The target is a MarR family transcriptional regulator from Streptomyces: MTLMETPQTPGGEETLTIPKLAARAGVSRTLVHRLATNPAEGWPAPRFRPGSSRPEYPVAWFDTYWAQRQARITQGRCTDLQRGPDGA

The starting binder is a nanobody, numbered sequentially along its chain: DVQLVESGGGLVQPGGSLRLSCAASGRTSSIYMMGWFRQAPGKEREFIGAIYVGVGTTYYALSEKGRFTISRDNSKNTLYLQMNSLRPEDTAVYYCAAVAWYDDEDPEFEYWGQGTLVTVSS

Structure prediction before any mutation:
């Protein structure tokens, strides 16, 4: 893990809405919305761009969250199935 | 349409408490999140926190230090903001707002109350 020397500026942190986070992860909006509303998933508070009333969430947080979620799924299953890539 | 009406603002001394209310009425079936914002003179509007209507999960702005509590009375369709240990920098107009979920649109706080003034001064 590489530590960032310079943190993102407070006003420069990249954020996206739930539909755009879902598109980024290649999953449905309904799934991401359900995860965002589940207390066990630990989502952060919504953020707002200056002058905006659209709830957005930090992309860096979401990418880490998503990677950790996928890792838990892999680690929590013992699978002997090896298949080539499916279309996706 | 949806109407939001805030109440409970006023003048309070530092260290004091206030409870704000927001009554929602009208066509609320698409509303899935309600929240509180505030705006001090000359500053940008600031998110305080929100609650998801269905599951009741609450969120607070990262800068919130645990002095404010959001709750909702489902039977009265009323959102509350309990503010404790108030400070002069909490002086602002406080707004209740709501988000509707619509297909193919980015979610937005699109319904707003008129605001209620809170003044914290010795």
């Amino acid at each position: 893990m590489t530590l960032m020397e310079t943190p993102q500026t407070p006003g420069g942190e990249e954020t996206l809405t739930i539909p755009k986070l879902a598109a980024r992860a290649g999953v449905s909006r309904t799934l991401v919305h359900r995860l965002a509303t589940n207390p066990a998933e630990g989502w952060p508070a919504p953020r707002f761009r200056p002058g905006s009333s659209r709830p957005e969430y930090p992309v860096a947080w979401f990418d880490t969250y998503w990677a950790q979620r996928q890792a838990r799924i892999t680690q929590g299953r013992c699978t002997d199935l090896q298949r080539g890539p499916d279309g996706a | 349409d949806v109407q939001l009406v805030e109440s409970g603002g006023g003048l309070v001394q530092p260290g004091g408490s206030l409870r704000l209310s927001c009554a929602a009425s009208g066509r609320t079936s698409s509303i899935y999140m309600m929240g509180w914002f505030r705006q001090a003179p000359g500053k940008e509007r600031e998110f305080i926190g929100a609650i998801y209507v269905g599951v009741g999960t609450t969120y607070y702005a990262l800068s919130e230090k645990g002095r404010f509590t959001i709750s909702r009375d489902n039977s009265k369709n009323t959102l509350y903001l309990q503010m404790n240990s108030l400070r002069p920098e909490d002086t602002a107009v406080y707004y209740c707002a709501a988000v509707a979920w619509y297909d193919d649109e980015d979610p937005e706080f699109e319904y707003w109350g008129q605001g209620t003034l809170v003044t914290v001064s010795s």

All structures and effects of edits described here come from computer predictions, not measurements.

The first variant puts glycine in place of Pro107 and glutamate in place of Phe109, both in the binder's CDR3. What the old residues touch is unclear, because the starting design cannot be placed reliably on the target. Predicted binding is greatly improved, and this variant becomes the incumbent, the design that further edits build on. Gly107 only grazes target Pro19 and Arg29, and Glu109 only grazes target Arg54. With so little direct contact, the gain may come from a more flexible loop or from added negative charge near the arginines.

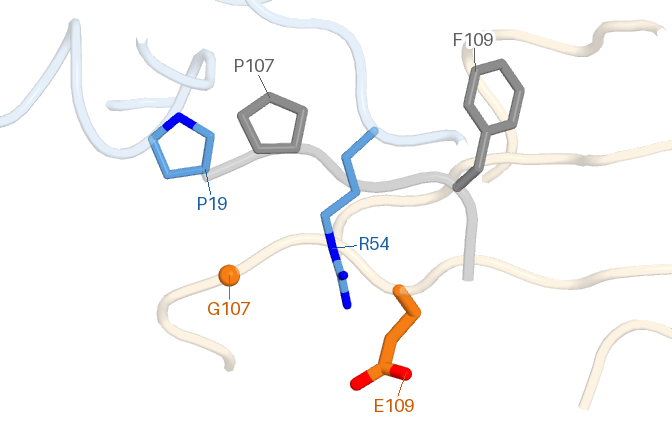
Pro107 to glycine and Phe109 to glutamate near target Pro19 and Arg54, with the old binder laid onto the new pose, old side chains gray, new ones orange and target residues blue. Each close-up shows one of several predicted models, with close polar atoms joined by dashes; the discussion ignores those that don't recur across predictions.

In CDR1, histidine replaces Tyr32, which rests against target Ile18, His33 and Pro55, and threonine replaces Met33, which lies on target Phe48 and Pro55. The predicted effect is negative. Of those partners, His32 keeps only His33 and Thr33 only Pro55. Smaller, more polar side chains probably cover this largely hydrophobic patch less well.

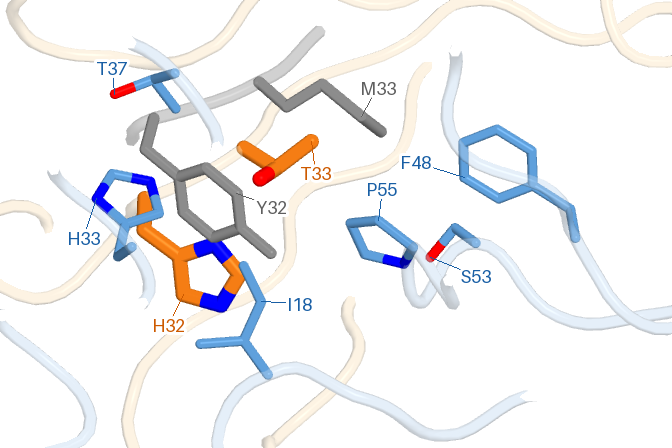
Tyr32 to histidine and Met33 to threonine, with target Ile18, His33, Phe48 and Pro55.

The next variant has aspartate in place of Gly54, a CDR2 residue with no consistent partner, and threonine in place of Tyr102, which brushes target Arg29 from CDR3. Predicted affinity increases, and both edits are carried forward. Asp54 packs against target His33 and hydrogen-bonds to it, while the backbone of Thr102 bonds to target Arg29. Binder Tyr52 and Trp101 also gain contact with target His33 and Ile18, respectively. Either edit could be responsible for the apparently closer fit.

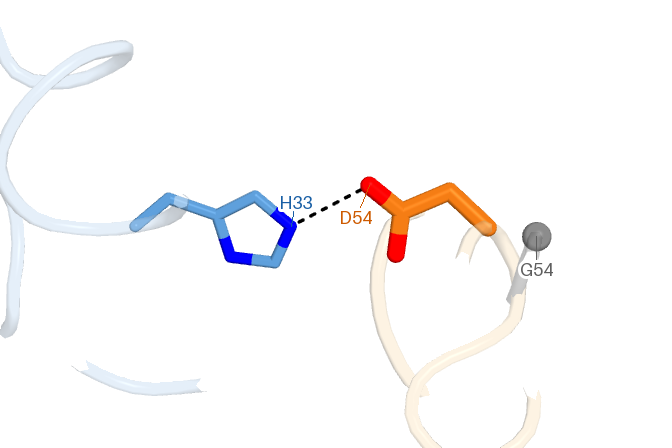
Gly54 to aspartate beside target His33, with the old binder laid onto the new pose.

Leucine now takes the place of Met33, over target Phe48 and Pro55, and aspartate that of Glu108, which touches target Thr17, Pro19 and Arg54 from CDR3. The result is a better predicted binder and the new incumbent. Leu33 keeps both hydrophobic partners. Asp108 lets go of Thr17 but adds a salt bridge and a backbone hydrogen bond to Arg54, while binder Asp54 loses its hydrogen bond. The shorter acid may meet the arginine at a better distance, though leucine could share the credit.

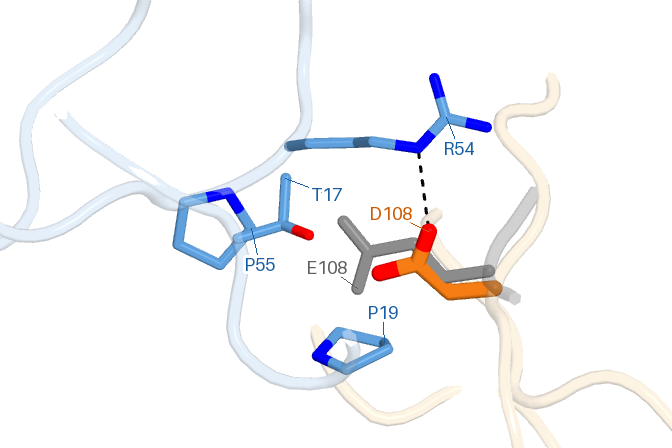
Glu108 to aspartate, with target Thr17, Pro19, Arg54 and Pro55.

Binder Ala50, in CDR2, scarcely reaches target Phe48, and Thr102 holds target Arg29 through its backbone. With valine in place of Ala50 and tryptophan in place of Thr102, predicted binding is sharply reduced. Val50 does rest on Phe48, and Trp102 keeps the backbone bond, but binder Leu33 loses Phe48 and binder Phe37 loses target Ser52. The extra bulk may displace neighbors that already fit.

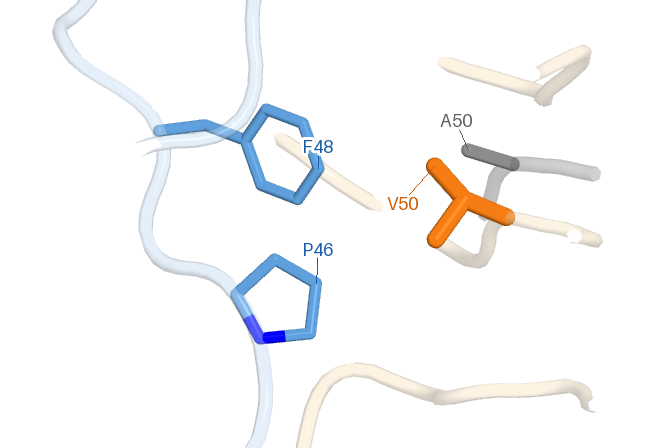
Ala50 to valine, with target Pro46 and Phe48.

Another variant puts glutamate in place of Asp54, which lies against target His33, and tyrosine in place of Asp108, the partner of target Pro19 and Arg54. It is expected to be a much weaker binder. Tyr108 still touches both residues but makes neither the salt bridge nor the backbone bond, and Glu54 hardly meets His33. Binder Tyr52 also loses much of its packing. The missing charge pair is a plausible contributor.

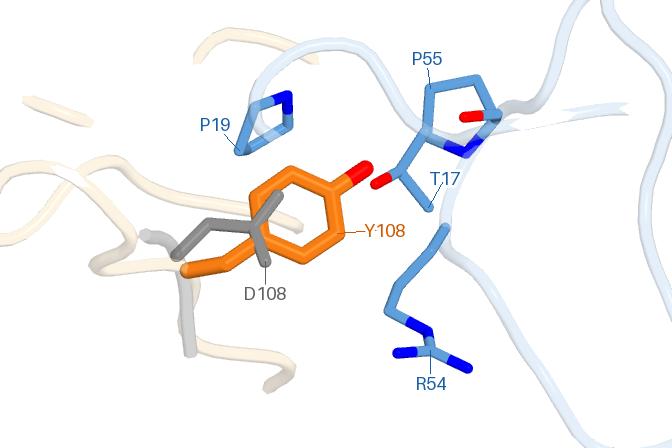
Asp108 to tyrosine, with target Thr17, Pro19, Arg54 and Pro55.

Next come aspartate in place of Tyr32, which in this incumbent sits on target Pro55, and tyrosine in place of Val55, which meets target Thr37 from CDR2. Predicted affinity decreases steeply. Asp32 leaves Pro55 and hydrogen-bonds to target His33, while Tyr55 spreads across target Thr37, Asn38 and Pro39. These new contacts seem to come at the expense of established ones, since binder Tyr52 parts from target Ile18 and His33, and binder Phe37 from target Ser52.

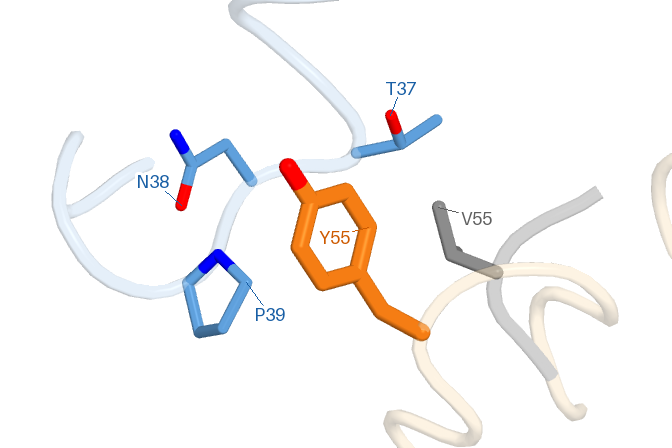
Val55 to tyrosine, with target Thr37, Asn38 and Pro39.

Threonine in place of Val55, the contact for target Thr37, is paired with tyrosine in place of Trp101, a CDR3 residue spanning target Ile18, Pro19, Arg29 and His33. The predicted effect is strongly negative. Tyr101 retains only His33, and Thr55 shifts to target Pro39. A single ring probably cannot cover the surface that tryptophan's fused rings do, although the edit at 55 may also hurt.

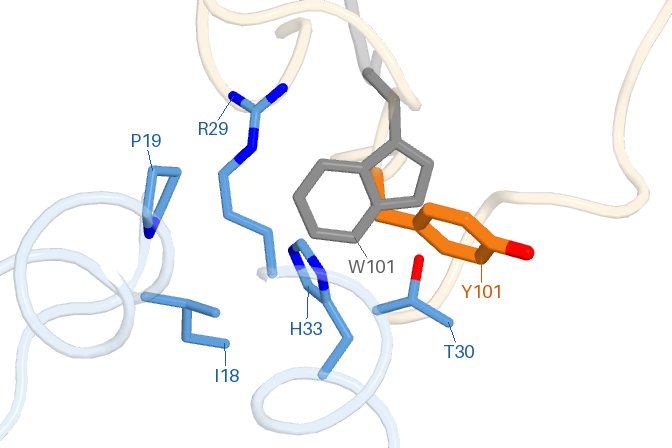
Trp101 to tyrosine, with target Ile18, Pro19, Arg29, Thr30 and His33.

In CDR2, Tyr52 nestles among target Ile18, His33, Thr37 and Pro55 and hydrogen-bonds to target Tyr57, while Asp54 leans on the same histidine. Serine in place of Tyr52 and isoleucine in place of Asp54 give a poorer predicted binder. Ser52 keeps Thr37 and forms a hydrogen bond to His33, which Ile54 also touches. Serine is likely too short to bridge this surface as the aromatic ring does.

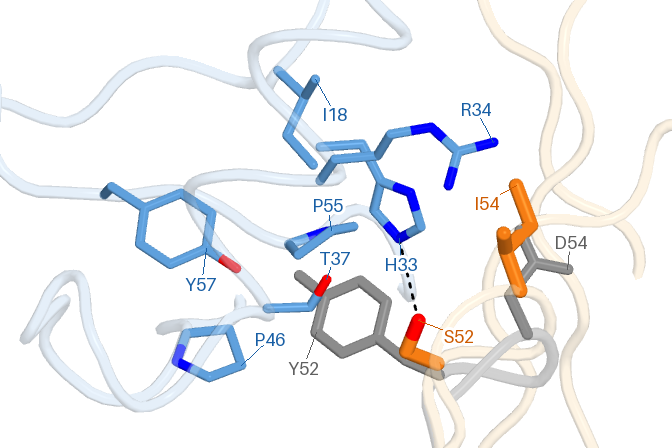
Tyr52 to serine and Asp54 to isoleucine, with target Ile18, His33, Thr37, Pro55 and Tyr57.

Back in CDR3, tyrosine replaces Gly107, whose backbone now bonds to target Arg29. Glutamine replaces Glu110, which hydrogen-bonds to target Ser53 and forms a salt bridge with target Arg54. Predicted binding is essentially unchanged, so the incumbent stays. Gln110 gives up the salt bridge, but its amide preserves the bonds to Ser53. Tyr107 keeps the backbone bond and reaches target Lys20. Either this salt bridge is dispensable or new contacts along the loop offset its loss.

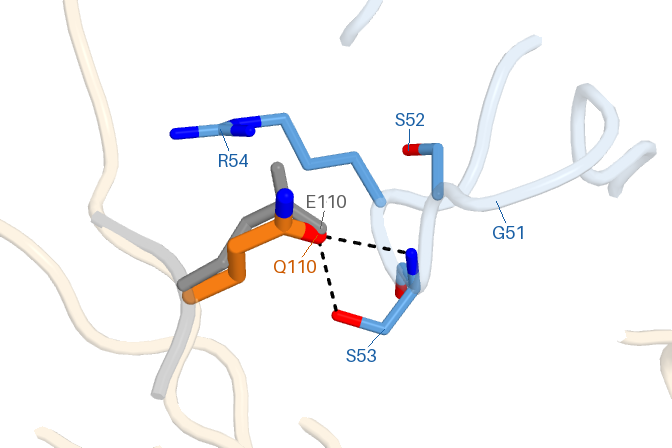
Glu110 to glutamine, with target Gly51, Ser52, Ser53 and Arg54.

The following variant has isoleucine in place of Tyr59, which covers target Ala45 and Pro46 from CDR2, and tyrosine in place of Val99, which abuts target Ser53 and Arg54 from CDR3. It is a far poorer predicted binder, with no dependable placement from which to read contacts. A ring at 99 may be too large for the space, or the ring at 59 may be missed.

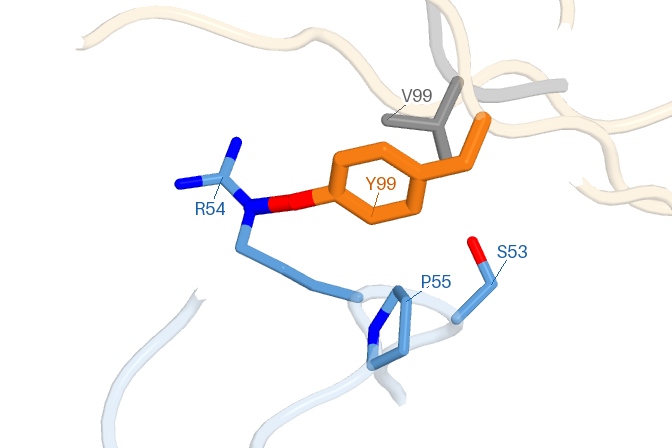
Val99 to tyrosine, with target Ser53, Arg54 and Pro55.

Within CDR2, lysine goes in place of Asp54, next to target His33, and methionine in place of Thr57, which skims target Thr37. Predicted affinity decreases greatly. Lys54 finds no stable partner, Met57 settles on target Pro39, and binder Tyr52 comes away from target Ile18, His33 and Pro55. The two long side chains may pull the loop out of position.

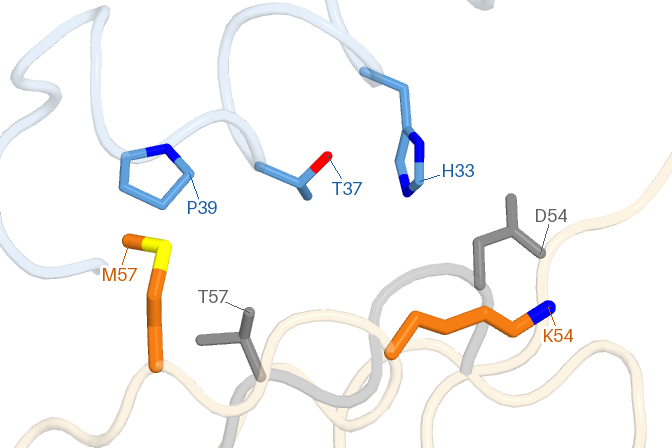
Asp54 to lysine and Thr57 to methionine, with target His33, Thr37 and Pro39.

Binder Glu105 bonds to target Arg29 through its backbone, and its CDR3 neighbor Asp106 lightly touches target Pro19 and Arg29. With glutamine in place of Glu105 and tryptophan in place of Asp106, the predicted effect is about neutral, and neither edit is kept. Gln105 only grazes Arg29, and even the large Trp106 makes just glancing contact with target Pro19, Val27 and Arg29. Both side chains probably sit at the tolerant rim of the interface.

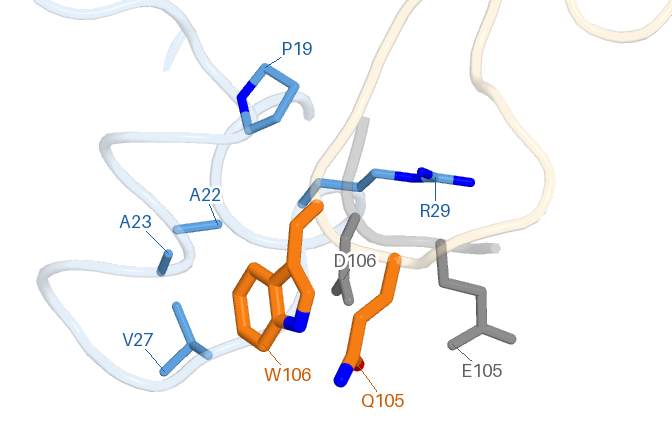
Glu105 to glutamine and Asp106 to tryptophan, with target Pro19, Val27 and Arg29.

Tyrosine then replaces both Val99, beside target Ser53 and Arg54, and Asp108, which touches target Pro19 and pairs with that same arginine. Predicted binding is severely reduced, and the nanobody no longer takes up a reliable position. Each edit has already appeared in another strongly negative pair, but never alone. Crowding around target Arg54, compounded by the removal of an acid, is a reasonable guess.

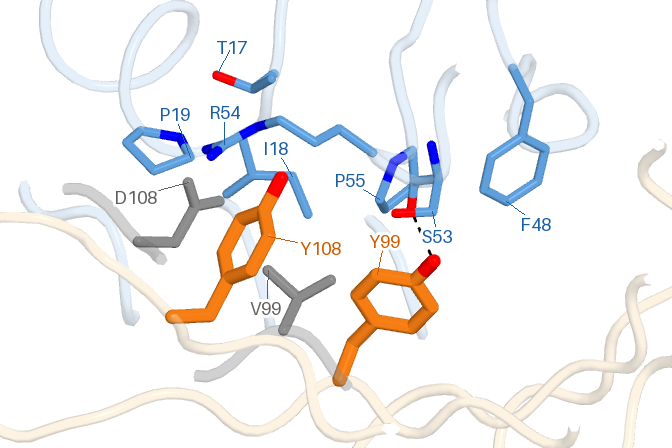
Val99 and Asp108 to tyrosine, with target Pro19, Ser53, Arg54 and Pro55.

Aspartate in place of Glu109, at the fringe of target Arg54, comes with lysine in place of Glu110, which bonds to target Ser53 and Arg54. This variant is expected to be a far weaker binder. Asp109 remains peripheral, while Lys110 loses the hydrogen bonds and brings a positive charge close to the arginine. Since glutamine is tolerated at 110, repulsion and the lost Ser53 bonds are likelier causes than the missing salt bridge alone.

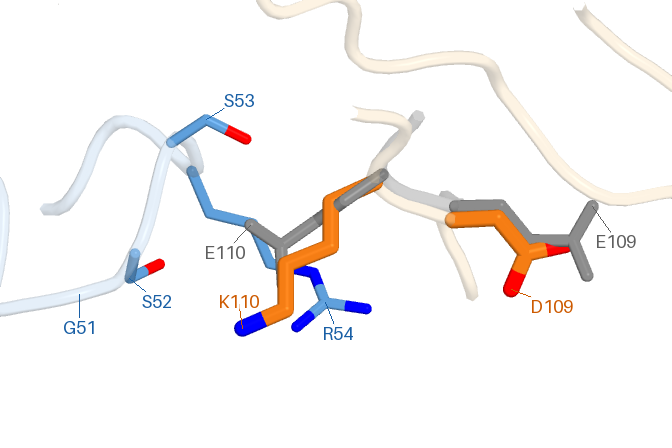
Glu109 to aspartate and Glu110 to lysine, with target Gly51, Ser52, Ser53 and Arg54.

Phenylalanine goes in place of Tyr32, on target Pro55, and arginine in place of Glu109, which just reaches target Arg54. Predicted affinity holds roughly steady, and the incumbent is retained. Phe32 keeps Pro55 and adds target His33, suggesting that the ring matters more than its hydroxyl. Arg109 stays marginal, which may explain why charge reversal is tolerated here. New salt bridges from binder Asp103 to target Arg29 and from binder Asp106 to target Lys20 could also mask a cost.

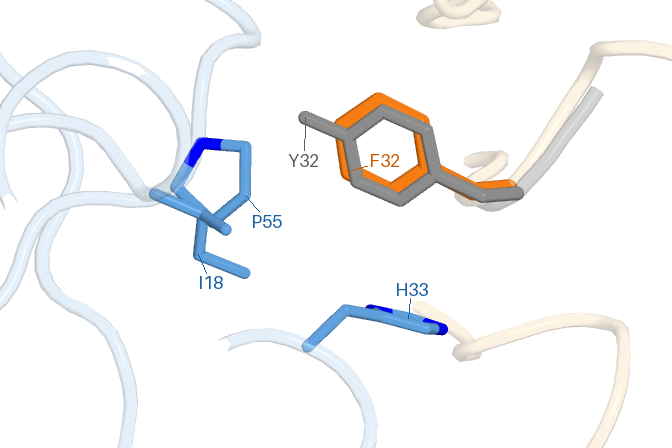
Tyr32 to phenylalanine, with target Ile18, His33 and Pro55.

In CDR3, isoleucine takes the place of Ala97, in faint contact with target Ser53, and alanine that of Gly107, a backbone partner of target Arg29. The predicted effect is negative. Ile97 now packs against Ser53, Ala107 keeps the backbone bond, and binder Glu105 gains a salt bridge to Arg29. Binder Tyr52 does lose target Ile18, but that also happens in a neutral variant, so the contacts do not explain this result.

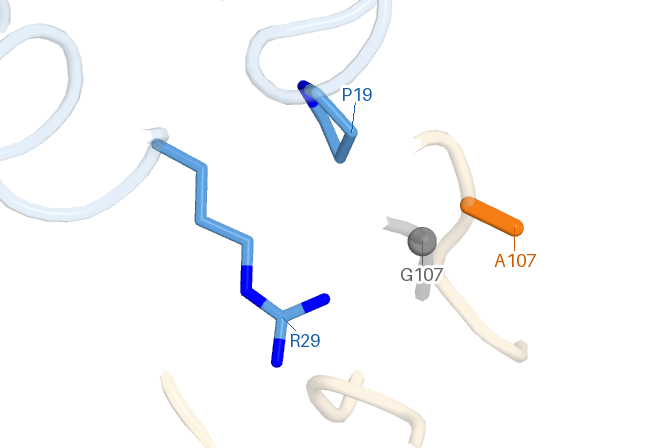
Gly107 to alanine, with target Pro19 and Arg29.

The best design overall is the fourth variant, a far better predicted binder than the start. It carries Leu33, Asp54, Thr102, Gly107, Asp108 and Glu109: DVQLVESGGGLVQPGGSLRLSCAASGRTSSIYLMGWFRQAPGKEREFIGAIYVDVGTTYYALSEKGRFTISRDNSKNTLYLQMNSLRPEDTAVYYCAAVAWTDDEDGDEEYWGQGTLVTVSS

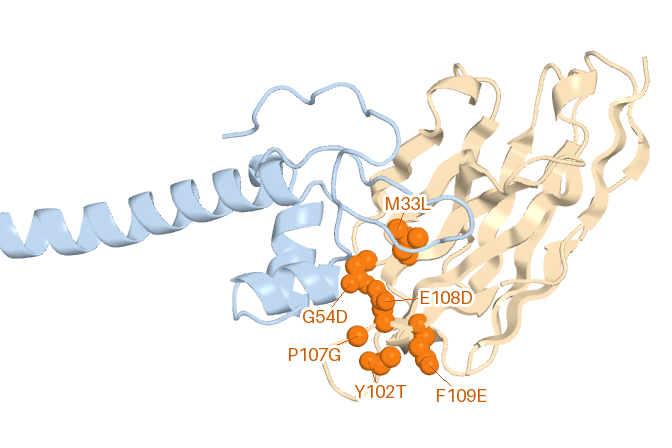
The final complex, with the target pale blue, the binder pale orange and side chains that differ from the start as orange spheres.

Against this target, the predictions favor broad aromatic side chains at binder positions 52 and 101, where tyrosine and tryptophan share target Ile18 and His33. They also favor hydrophobic cover for target Phe48 and Pro55, supplied by a ring at 32, leucine at 33, and framework Phe37 and Phe47. Binder Tyr59 extends this surface over target Ala45 and Pro46, and framework Trp112 rests on target Ser52 and Ser53. In CDR2, compact Asp54 and Val55 suit target His33 and Thr37.

The target's two interface arginines appear to want different things. Arg54 is best met by aspartate at binder position 108, a small valine at 99, and glutamate or glutamine at 110 to bond with target Ser53. Arg29 takes hydrogen bonds from the CDR3 backbone at 102, 105 and 107, and the side chains at binder positions 105 and 106, like that at 109, seem fairly free to vary.

Because the edits come in pairs, blame for any single one is tentative. Still, the predictions argue against shrinking the binder's aromatics at 52 and 101, adding bulk at 50, 55 or 99, trading the acid at 108 for a ring, or placing a positive charge at 110.